A minibinder for a bacterial TIR domain

This site asks a binder to cover exposed aromatic and aliphatic side chains while accommodating the acids and arginines around them. It lies across several helices and adjoining loops of a TIR domain-containing protein from the Terrabacteria group, annotated as CD-NTase-associated protein 12/Pycsar effector. Every structure and binding effect described here is a computed prediction, with no measurement behind it.

The target sequence is: MTDFEALQQLCNTADQLSNKYTSASSPDFKAWKTKADRLLIRRFGEDSYEFKSFNKISYSLSLFTTSTPDSAFVEACASGLRKAKAVLETYLDEFSDQEESASITNIGDFSKVFIVHGHDGELRERVARIIERQGLKAVILNEQSNHGQTIIEKLETEGSAAGAVCLFTADDEGKSRVEQSAKPRARQNVVFEAGYFIGRLGRENITILVDKGIEIPSDLQGVVYTGTDNWEFSLLKELRSMGYSIDFNKMDF

The starting binder, 65 residues long, is: SKTRENLEILLNLSDRMKENPDDVYPNDDDDEDDYEDAKKYAEMMKKAYQREIRRLERELRREEQ

Folding the sequences together gives this model.
Amino acid sequence: MTDFEALQQLCNTADQLSNKYTSASSPDFKAWKTKADRLLIRRFGEDSYEFKSFNKISYSLSLFTTSTPDSAFVEACASGLRKAKAVLETYLDEFSDQEESASITNIGDFSKVFIVHGHDGELRERVARIIERQGLKAVILNEQSNHGQTIIEKLETEGSAAGAVCLFTADDEGKSRVEQSAKPRARQNVVFEAGYFIGRLGRENITILVDKGIEIPSDLQGVVYTGTDNWEFSLLKELRSMGYSIDFNKMDF
Amino acid sequence: SKTRENLEILLNLSDRMKENPDDVYPNDDDDEDDYEDAKKYAEMMKKAYQREIRRLERELRREEQ
């Protein structure tokens, strides 16, 4: 069981105990508290802010008499458990974010290149072929499907890649129902996907191929981009600068 | 730092998503059958940005220490 799974289980148990007739003297509570303490000390350290903050939570009454009903101790424990759950959920979010980030950023896989694209299937296929001729796997992350839920799931399935190529093409390409009346621009979800990969991989590991007349949003001005004229050499140069093994003699095909 | 520069990009794009919610959807008026999928996609992307922003903020704080 991973530390993430153990922390999730501790959150679930705290929630369950807060809904039971449980006090700080209950064996179930003591077992939970011991497991939580051990996990937080192992993960963050005994002197950590995370453990010290968790350890300040009170689960009992500070003032009581022999007439104090047991239900008052149960409510105090439930109140403490609700606070503990909230604290542990904060750590769980950070824990999950670190695992996702480490999965992508710490294991730069120079055998794979991510492709993020809009509706231009022809350019996508040409880019994929150029990458594959170098002996690299072209991983197409977003689908032209009715279900827009796949990019994060594909990341989890495919693992990390060292770099990504984002295709900024005219949004009206391939849609017969859309008239050519507006200035061409990249489909905006591709812009936001590029931003996401800047967070995951770093902007130096992202390159953008831009169709003629397509505006680059000002938000992305620090990213290296290439026009689609004569782009094949420029793309390979960018991949090499990221650390990919590139053989320019393979461009003849 | 590079962390600060990357964080700035994500913060600006996140603000743009908030100010222009229609910009996050994958289609326009010509594909109404996919409206529910477009909303799921937009929600997923907003959550992904918040997660990455929180990660970069923590990383930046660690660099200050």

The binder has two helices joined by a loop. Its first helix lies along target F192 and I198, with salt bridges from binder E5 to target R203 and from binder R16 to target D219. Its second helix crosses target I152, E193 and Y196. Each variant is made from the best design so far, called the baseline, and compared with it. Changes always refer to the binder.

The combination E5→L, D30→P, D31→S and R58→Y is predicted to be neutral. In the first helix, L5 still touches target R203 but cannot form the salt bridge. Near the end of the second helix, R58 only grazes target Q98, and its replacement rests against target R43. Neither loop position makes a lasting contact. The E5 salt bridge appears dispensable here, although new contacts, including one from binder I9 to target R203, may compensate. The baseline stays.

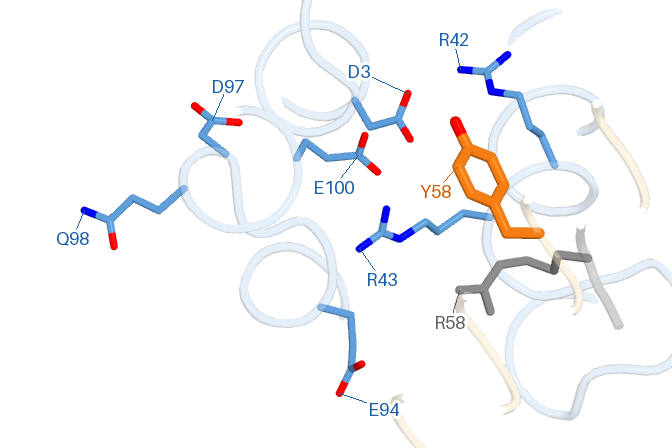
R58→Y near target R43, E94 and Q98, with the old side chain gray, the new one orange and target residues blue. Only one of the repeated predictions is pictured each time, with dashes for its possible hydrogen bonds; the discussion ignores those that don't recur across predictions.

With E5→I and Y49→V, the design is a far poorer predicted binder, and both changes are dropped. Binder Y49, in the middle of the second helix, lies against target F192, G195 and Y196 and hydrogen bonds to the backbone of F192 and Y196. Valine has neither the reach nor the hydroxyl, and retains only the contact with Y196. I5 loses the salt bridge just as the tolerated leucine does, so the missing tyrosine is the likelier cause.

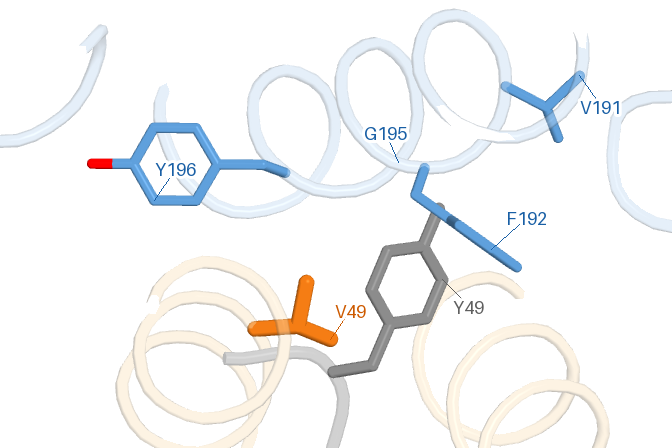
Y49→V beside target F192, G195 and Y196.

L10→V with Y41→A scores above the baseline. Both side chains shrink. V10, in the first helix, only skims target G195 and G199, where leucine meets I198 and G199. In the second helix, A41 sits against target T150, giving up the tyrosine's contacts with target G148, N189 and E193. Binder Y25 now supplies the hydrogen bond to E193, binder V24 forms a backbone hydrogen bond with N189, and binder K40 pairs with target E153. Removing bulk may let the loop and second helix settle more favorably, though neither change is tested alone. Both carry forward.

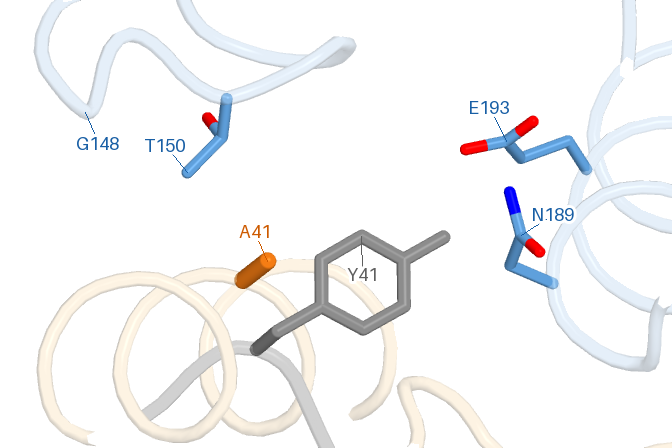
Y41→A among target G148, T150, N189 and E193.

The set I9→T, M17→Y, R51→M and R55→Q is predicted to be deleterious. In the first helix, T9 keeps its contact with target I198 and adds hydrogen bonds to target R203 and the D219 backbone, while Y17 meets target F192 as methionine does. In the second helix, M51 abandons the salt bridges to target D97 and E100, and Q55 loses the hydrogen bond to the target G199 backbone. The binder E5 salt bridge also disappears. These losses plausibly outweigh the new hydrogen bonds, and the baseline is unchanged.

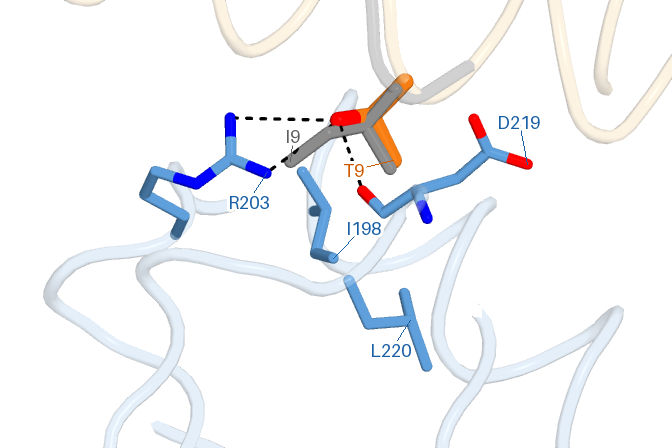
I9→T near target I198, R203 and D219, with the old binder laid onto the new pose.

N27→A, D37→F, K40→R and M44→L together give a better predicted binder. The clearest difference is early in the second helix, where D37 hardly reaches target G148 but phenylalanine spreads across target E143, G148, Q149 and T150. A neutral ring offers this loop more surface and removes a negative charge from the neighborhood of E143. R40 preserves the salt bridge to target E153, L44 preserves contacts with target T150, I152 and E153, and loop residue A27 stays clear of the target. F37 is an appealing explanation, but the gain belongs to the group, which becomes the new baseline.

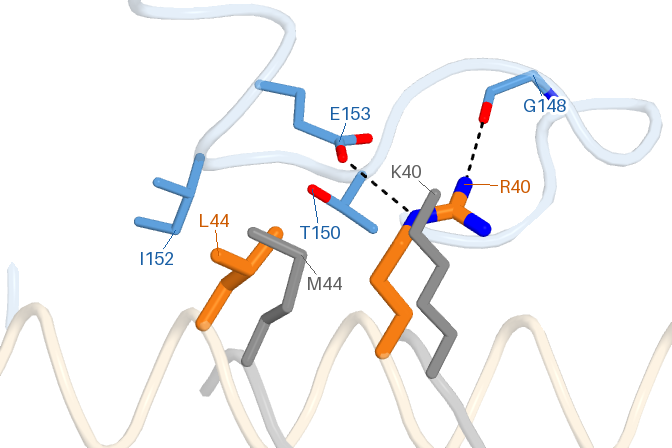
M44→L and K40→R beside target T150, I152 and E153.

Making E8→R and D34→E leaves predicted binding about level. Neither original residue has a persistent target contact, and E34 acquires none. R8 brings a positive charge near target R203, and binder F37 loses touch with target E143, but neither effect seems costly. The changes are not adopted.

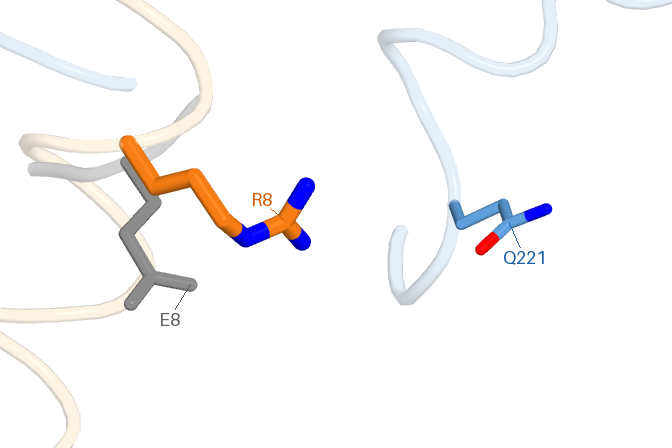
E8→R, with target Q221 drawn.

A variant carrying K2→E, E5→K, N6→Y and R16→K scores far below the baseline. It cannot be placed reliably on the target, so only the old contacts offer clues. All these positions are in the first helix. The charge reversals would put E2 near target E204 and K5 near target R203, both repulsive pairings. A tyrosine at position 6 could crowd target I198 and disturb the hydrogen bond to the R203 backbone, whereas K16 at least keeps the charge facing target D219. No single cause can be assigned, and the baseline stands.

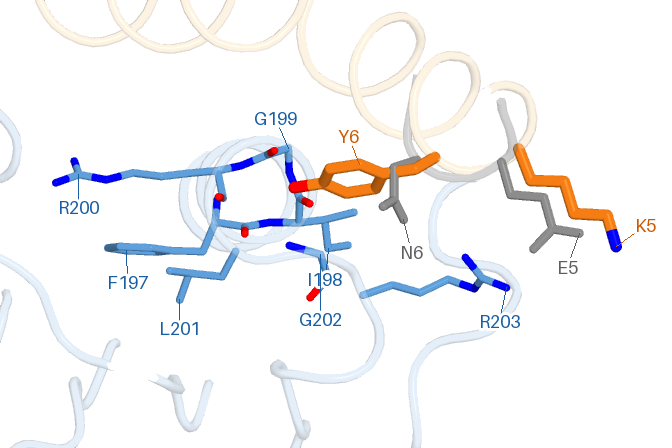
N6→Y and E5→K near target I198, G202 and R203, with the variant laid onto the earlier pose.

N6→D plus N12→R has a neutral predicted effect. Binder D6 stays against target I198 and trades a hydrogen bond to the target R203 backbone for a salt bridge with that residue, but it also approaches the negative charge of target E204. R12 gains a hydrogen bond to the target D219 backbone, while binder Y25 and R40 lose some contact elsewhere. Gains and costs may cancel, and neither change is kept.

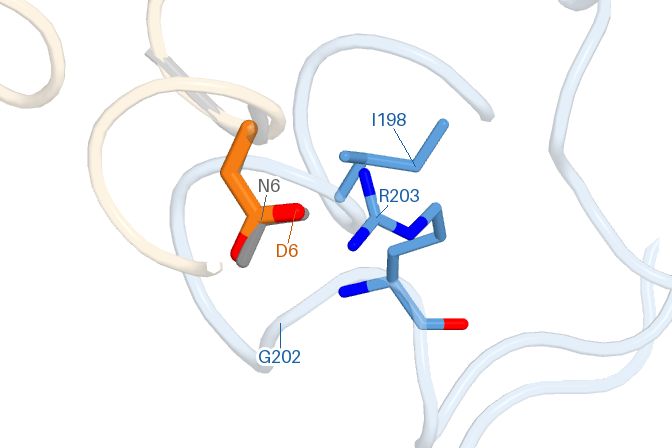
N6→D beside target I198, G202 and R203.

R16→Q and D33→E score about the same as the baseline, which remains in place. Glutamine at binder position 16 still covers target F192 but loses the salt bridge to target D219, and the bridge from binder E5 to target R203 goes too. Position 33 is out of contact either way. These charge pairs seem to contribute little, perhaps because water competes well for them at the edge of the interface.

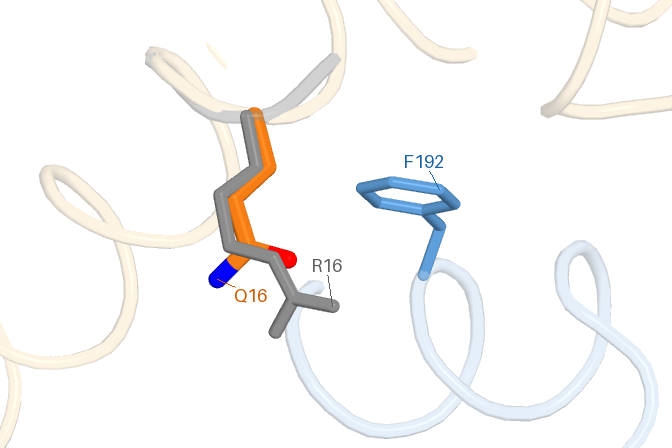
R16→Q beside target F192, with the old binder laid onto the new pose.

Combining N12→I, L13→F, R51→Y and R58→P is predicted to be strongly deleterious. Binder L13 fits between target F192 and D219, whereas the larger phenylalanine meets target V191, F192 and G195, and the whole binder shifts. I12 no longer reaches the target. Y51 loses its contact with target D97, and P58 loses the baseline's salt bridge to target E94 and its contact with Q98. Proline also tends to break a helix. Crowding in the center and disruption of the second helix could both contribute, and the variant is discarded.

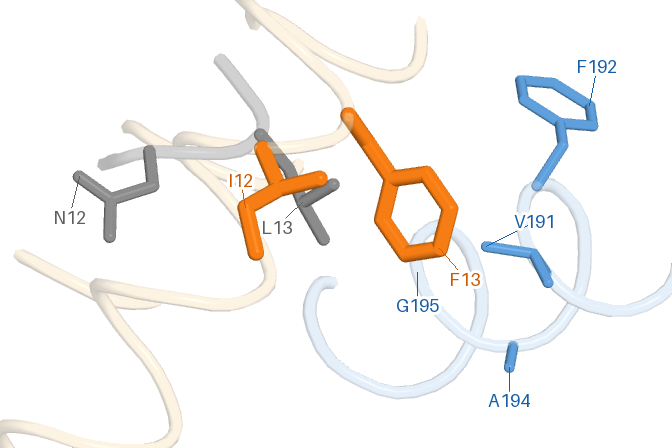
L13→F and N12→I near target V191, F192 and G195, with the old binder laid onto the new pose.

For N6→D with E52→Q, the prediction is again neutral. D6 repeats its attraction to target R203 and its unfavorable approach to target E204. In the second helix, Q52 lies against target Y196 and R200 as glutamate does and adds a hydrogen bond to the R200 backbone. Position 52 therefore seems able to do without its charge when its length is preserved. The baseline is retained.

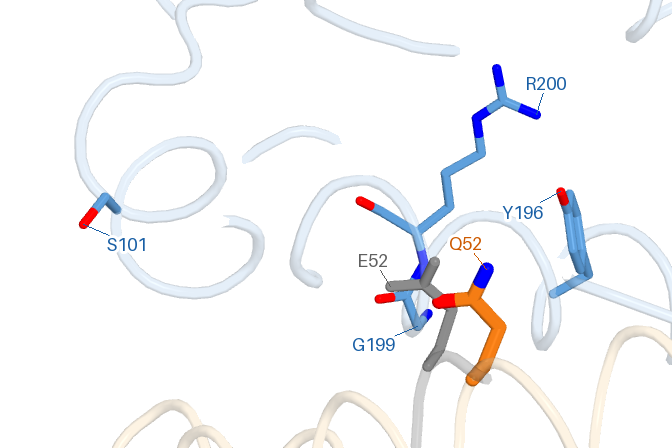
E52→Q beside target Y196, G199 and R200.

E5→N, A48→G, Y49→Q and E52→D yield a much poorer predicted binder, with no dependable binding arrangement. In the baseline, binder A48, Y49 and E52 surround target Y196, and A48 also touches target I152. Glycine removes a methyl group and tends to weaken the helix, glutamine removes the aromatic ring, and aspartate shortens the reach. Thinning this whole patch probably matters more than losing the charge at position 5. None of the changes survives.

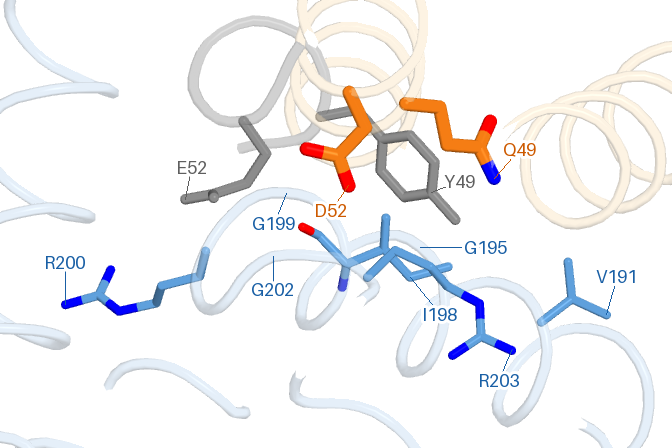
Y49→Q and E52→D near target G195, I198, G199 and R200.

The changes Y25→R, D33→H, L44→Y and Y49→V fall far below the baseline in score and are set aside. The model finds no convincing placement. The variant removes the loop tyrosine that hydrogen bonds to target E193, and it puts a large ring where leucine fits against target T150, I152 and E153. Binder position 33 has no contact to lose. Replacing Y49 once more accompanies a large drop, although the other changes could be damaging in their own right.

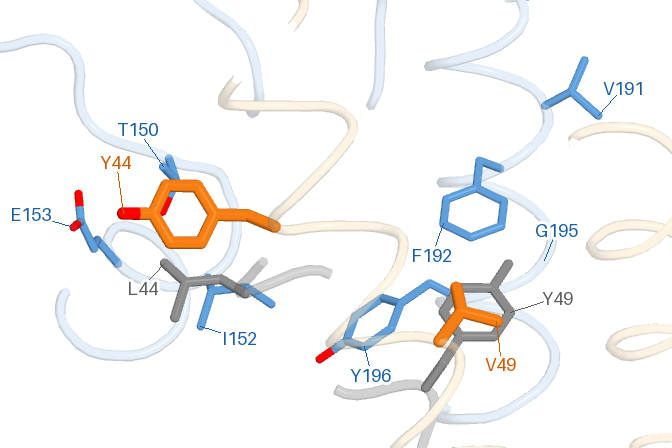
Y49→V and L44→Y near target I152, E153, F192 and Y196.

K2→R, I9→L, L56→R and R61→Q are together predicted to be severely deleterious. The modelled complex is too uncertain to interpret, and the old contacts explain little. Binder I9 rests on target I198, K2 and L56 only brush target E204 and G199, and R61 has no stable partner. Leucine's different branching might fit poorly at position 9, or R56 might be repelled by target R200, but both ideas are speculative. The baseline holds.

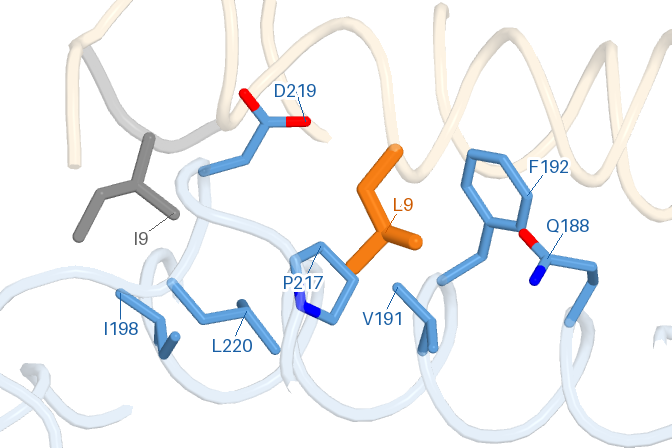
I9→L near target F192, I198 and D219, with the variant laid onto the earlier pose.

A41→Q with K47→R makes little difference to predicted binding and is not taken up. Q41 keeps the contact with target T150 and adds a hydrogen bond to the target I151 backbone, while binder F37 loses target E143. Position 47 makes no sustained contact with either side chain. Position 41 thus appears to have room for a longer, flexible residue, so small size alone is not the rule there.

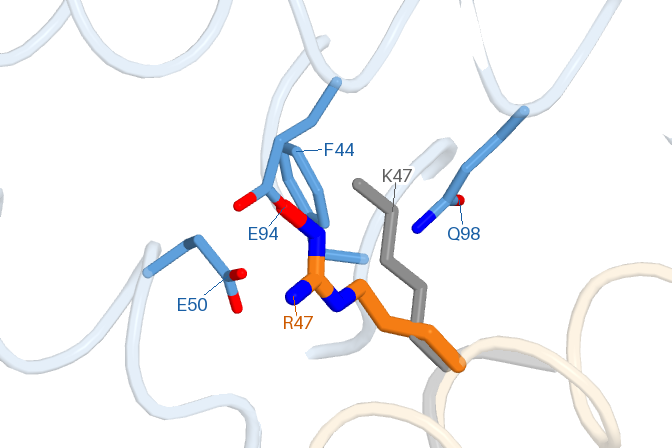
K47→R with target E50, E94 and Q98 drawn and the old binder laid onto the new pose.

Introducing E5→D, E8→Y, D31→Y and A48→Y produces a far poorer predicted binder, and no trustworthy complex emerges. Binder positions 8 and 31 are out of contact in the baseline, and D5 retains the charge that faces target R203. The main suspect is therefore Y48, which puts a bulky ring where a methyl group sits against target I152 and Y196. The baseline keeps its alanine and the other original residues.

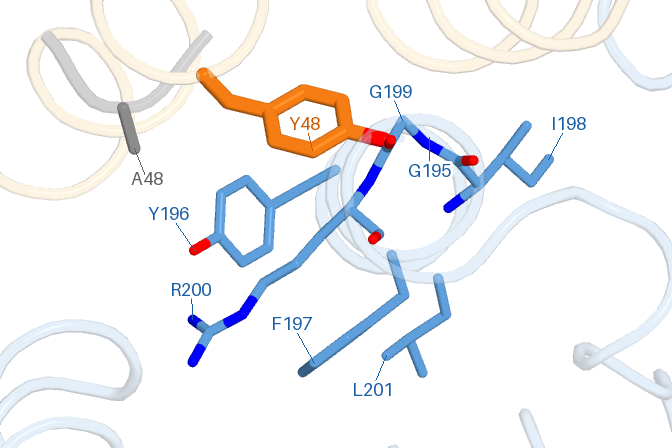
A48→Y near target G195, Y196 and R200, with the variant laid onto the earlier pose.

A41→V and R58→I score below the baseline. V41 touches target E143 as well as T150, but binder R40 loses T150 and binder M45 loses target Y196. I58 forfeits the salt bridge to target E94 and only grazes Q98. Valine, branched close to the backbone, may suit this helix less well than alanine or glutamine. The lost bridge may also count, since the earlier, tolerated R58→Y is made in a design that lacks it. Neither change is kept.

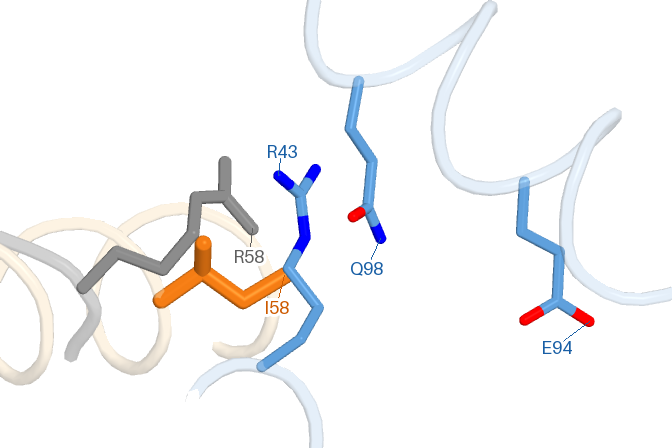
R58→I near target R43, E94 and Q98.

The best design overall carries L10→V, N27→A, D37→F, K40→R, Y41→A and M44→L. It is a better predicted binder than the start, and its interface is modelled with confidence.

Its sequence is: SKTRENLEIVLNLSDRMKENPDDVYPADDDDEDDYEFAKRAAELMKKAYQREIRRLERELRREEQ

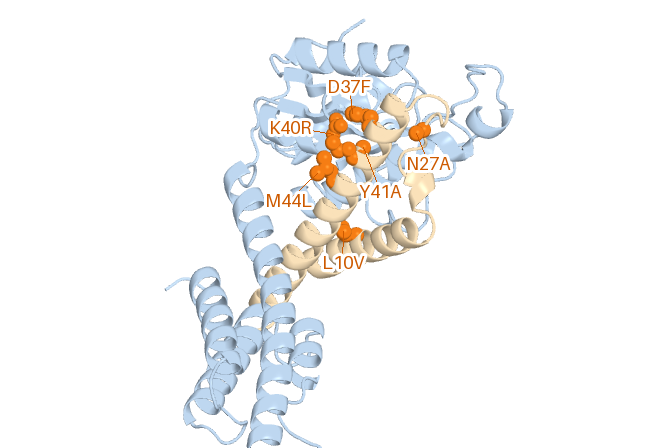
The final complex, with the target pale blue, the binder pale orange and side chains that differ from the start as orange spheres.

The predictions favor a closely fitted core over target F192, Y196, I198 and I152. On the binder, that means tyrosine at 49 for both its ring and its hydroxyl, alanine at 48, and moderately sized nonpolar residues at 9, 13, 44 and 45. Around target T150 and E193, the favored arrangement combines an aromatic residue at binder position 37, a positive residue at 40 facing target E153, alanine or glutamine at 41, and a tyrosine hydroxyl from 25. Binder arginines at 51, 54 and 58 complement target D97 and E94, while the charges at 5, 16 and 52 appear more negotiable.

The predictions argue against replacing binder Y49, adding large rings at 13, 44 or 48, putting glycine or proline into the second helix, and reversing the charges that face target R203 and E204. Each of these warnings rests on changes made in groups, and the one about Y49 has the most consistent support.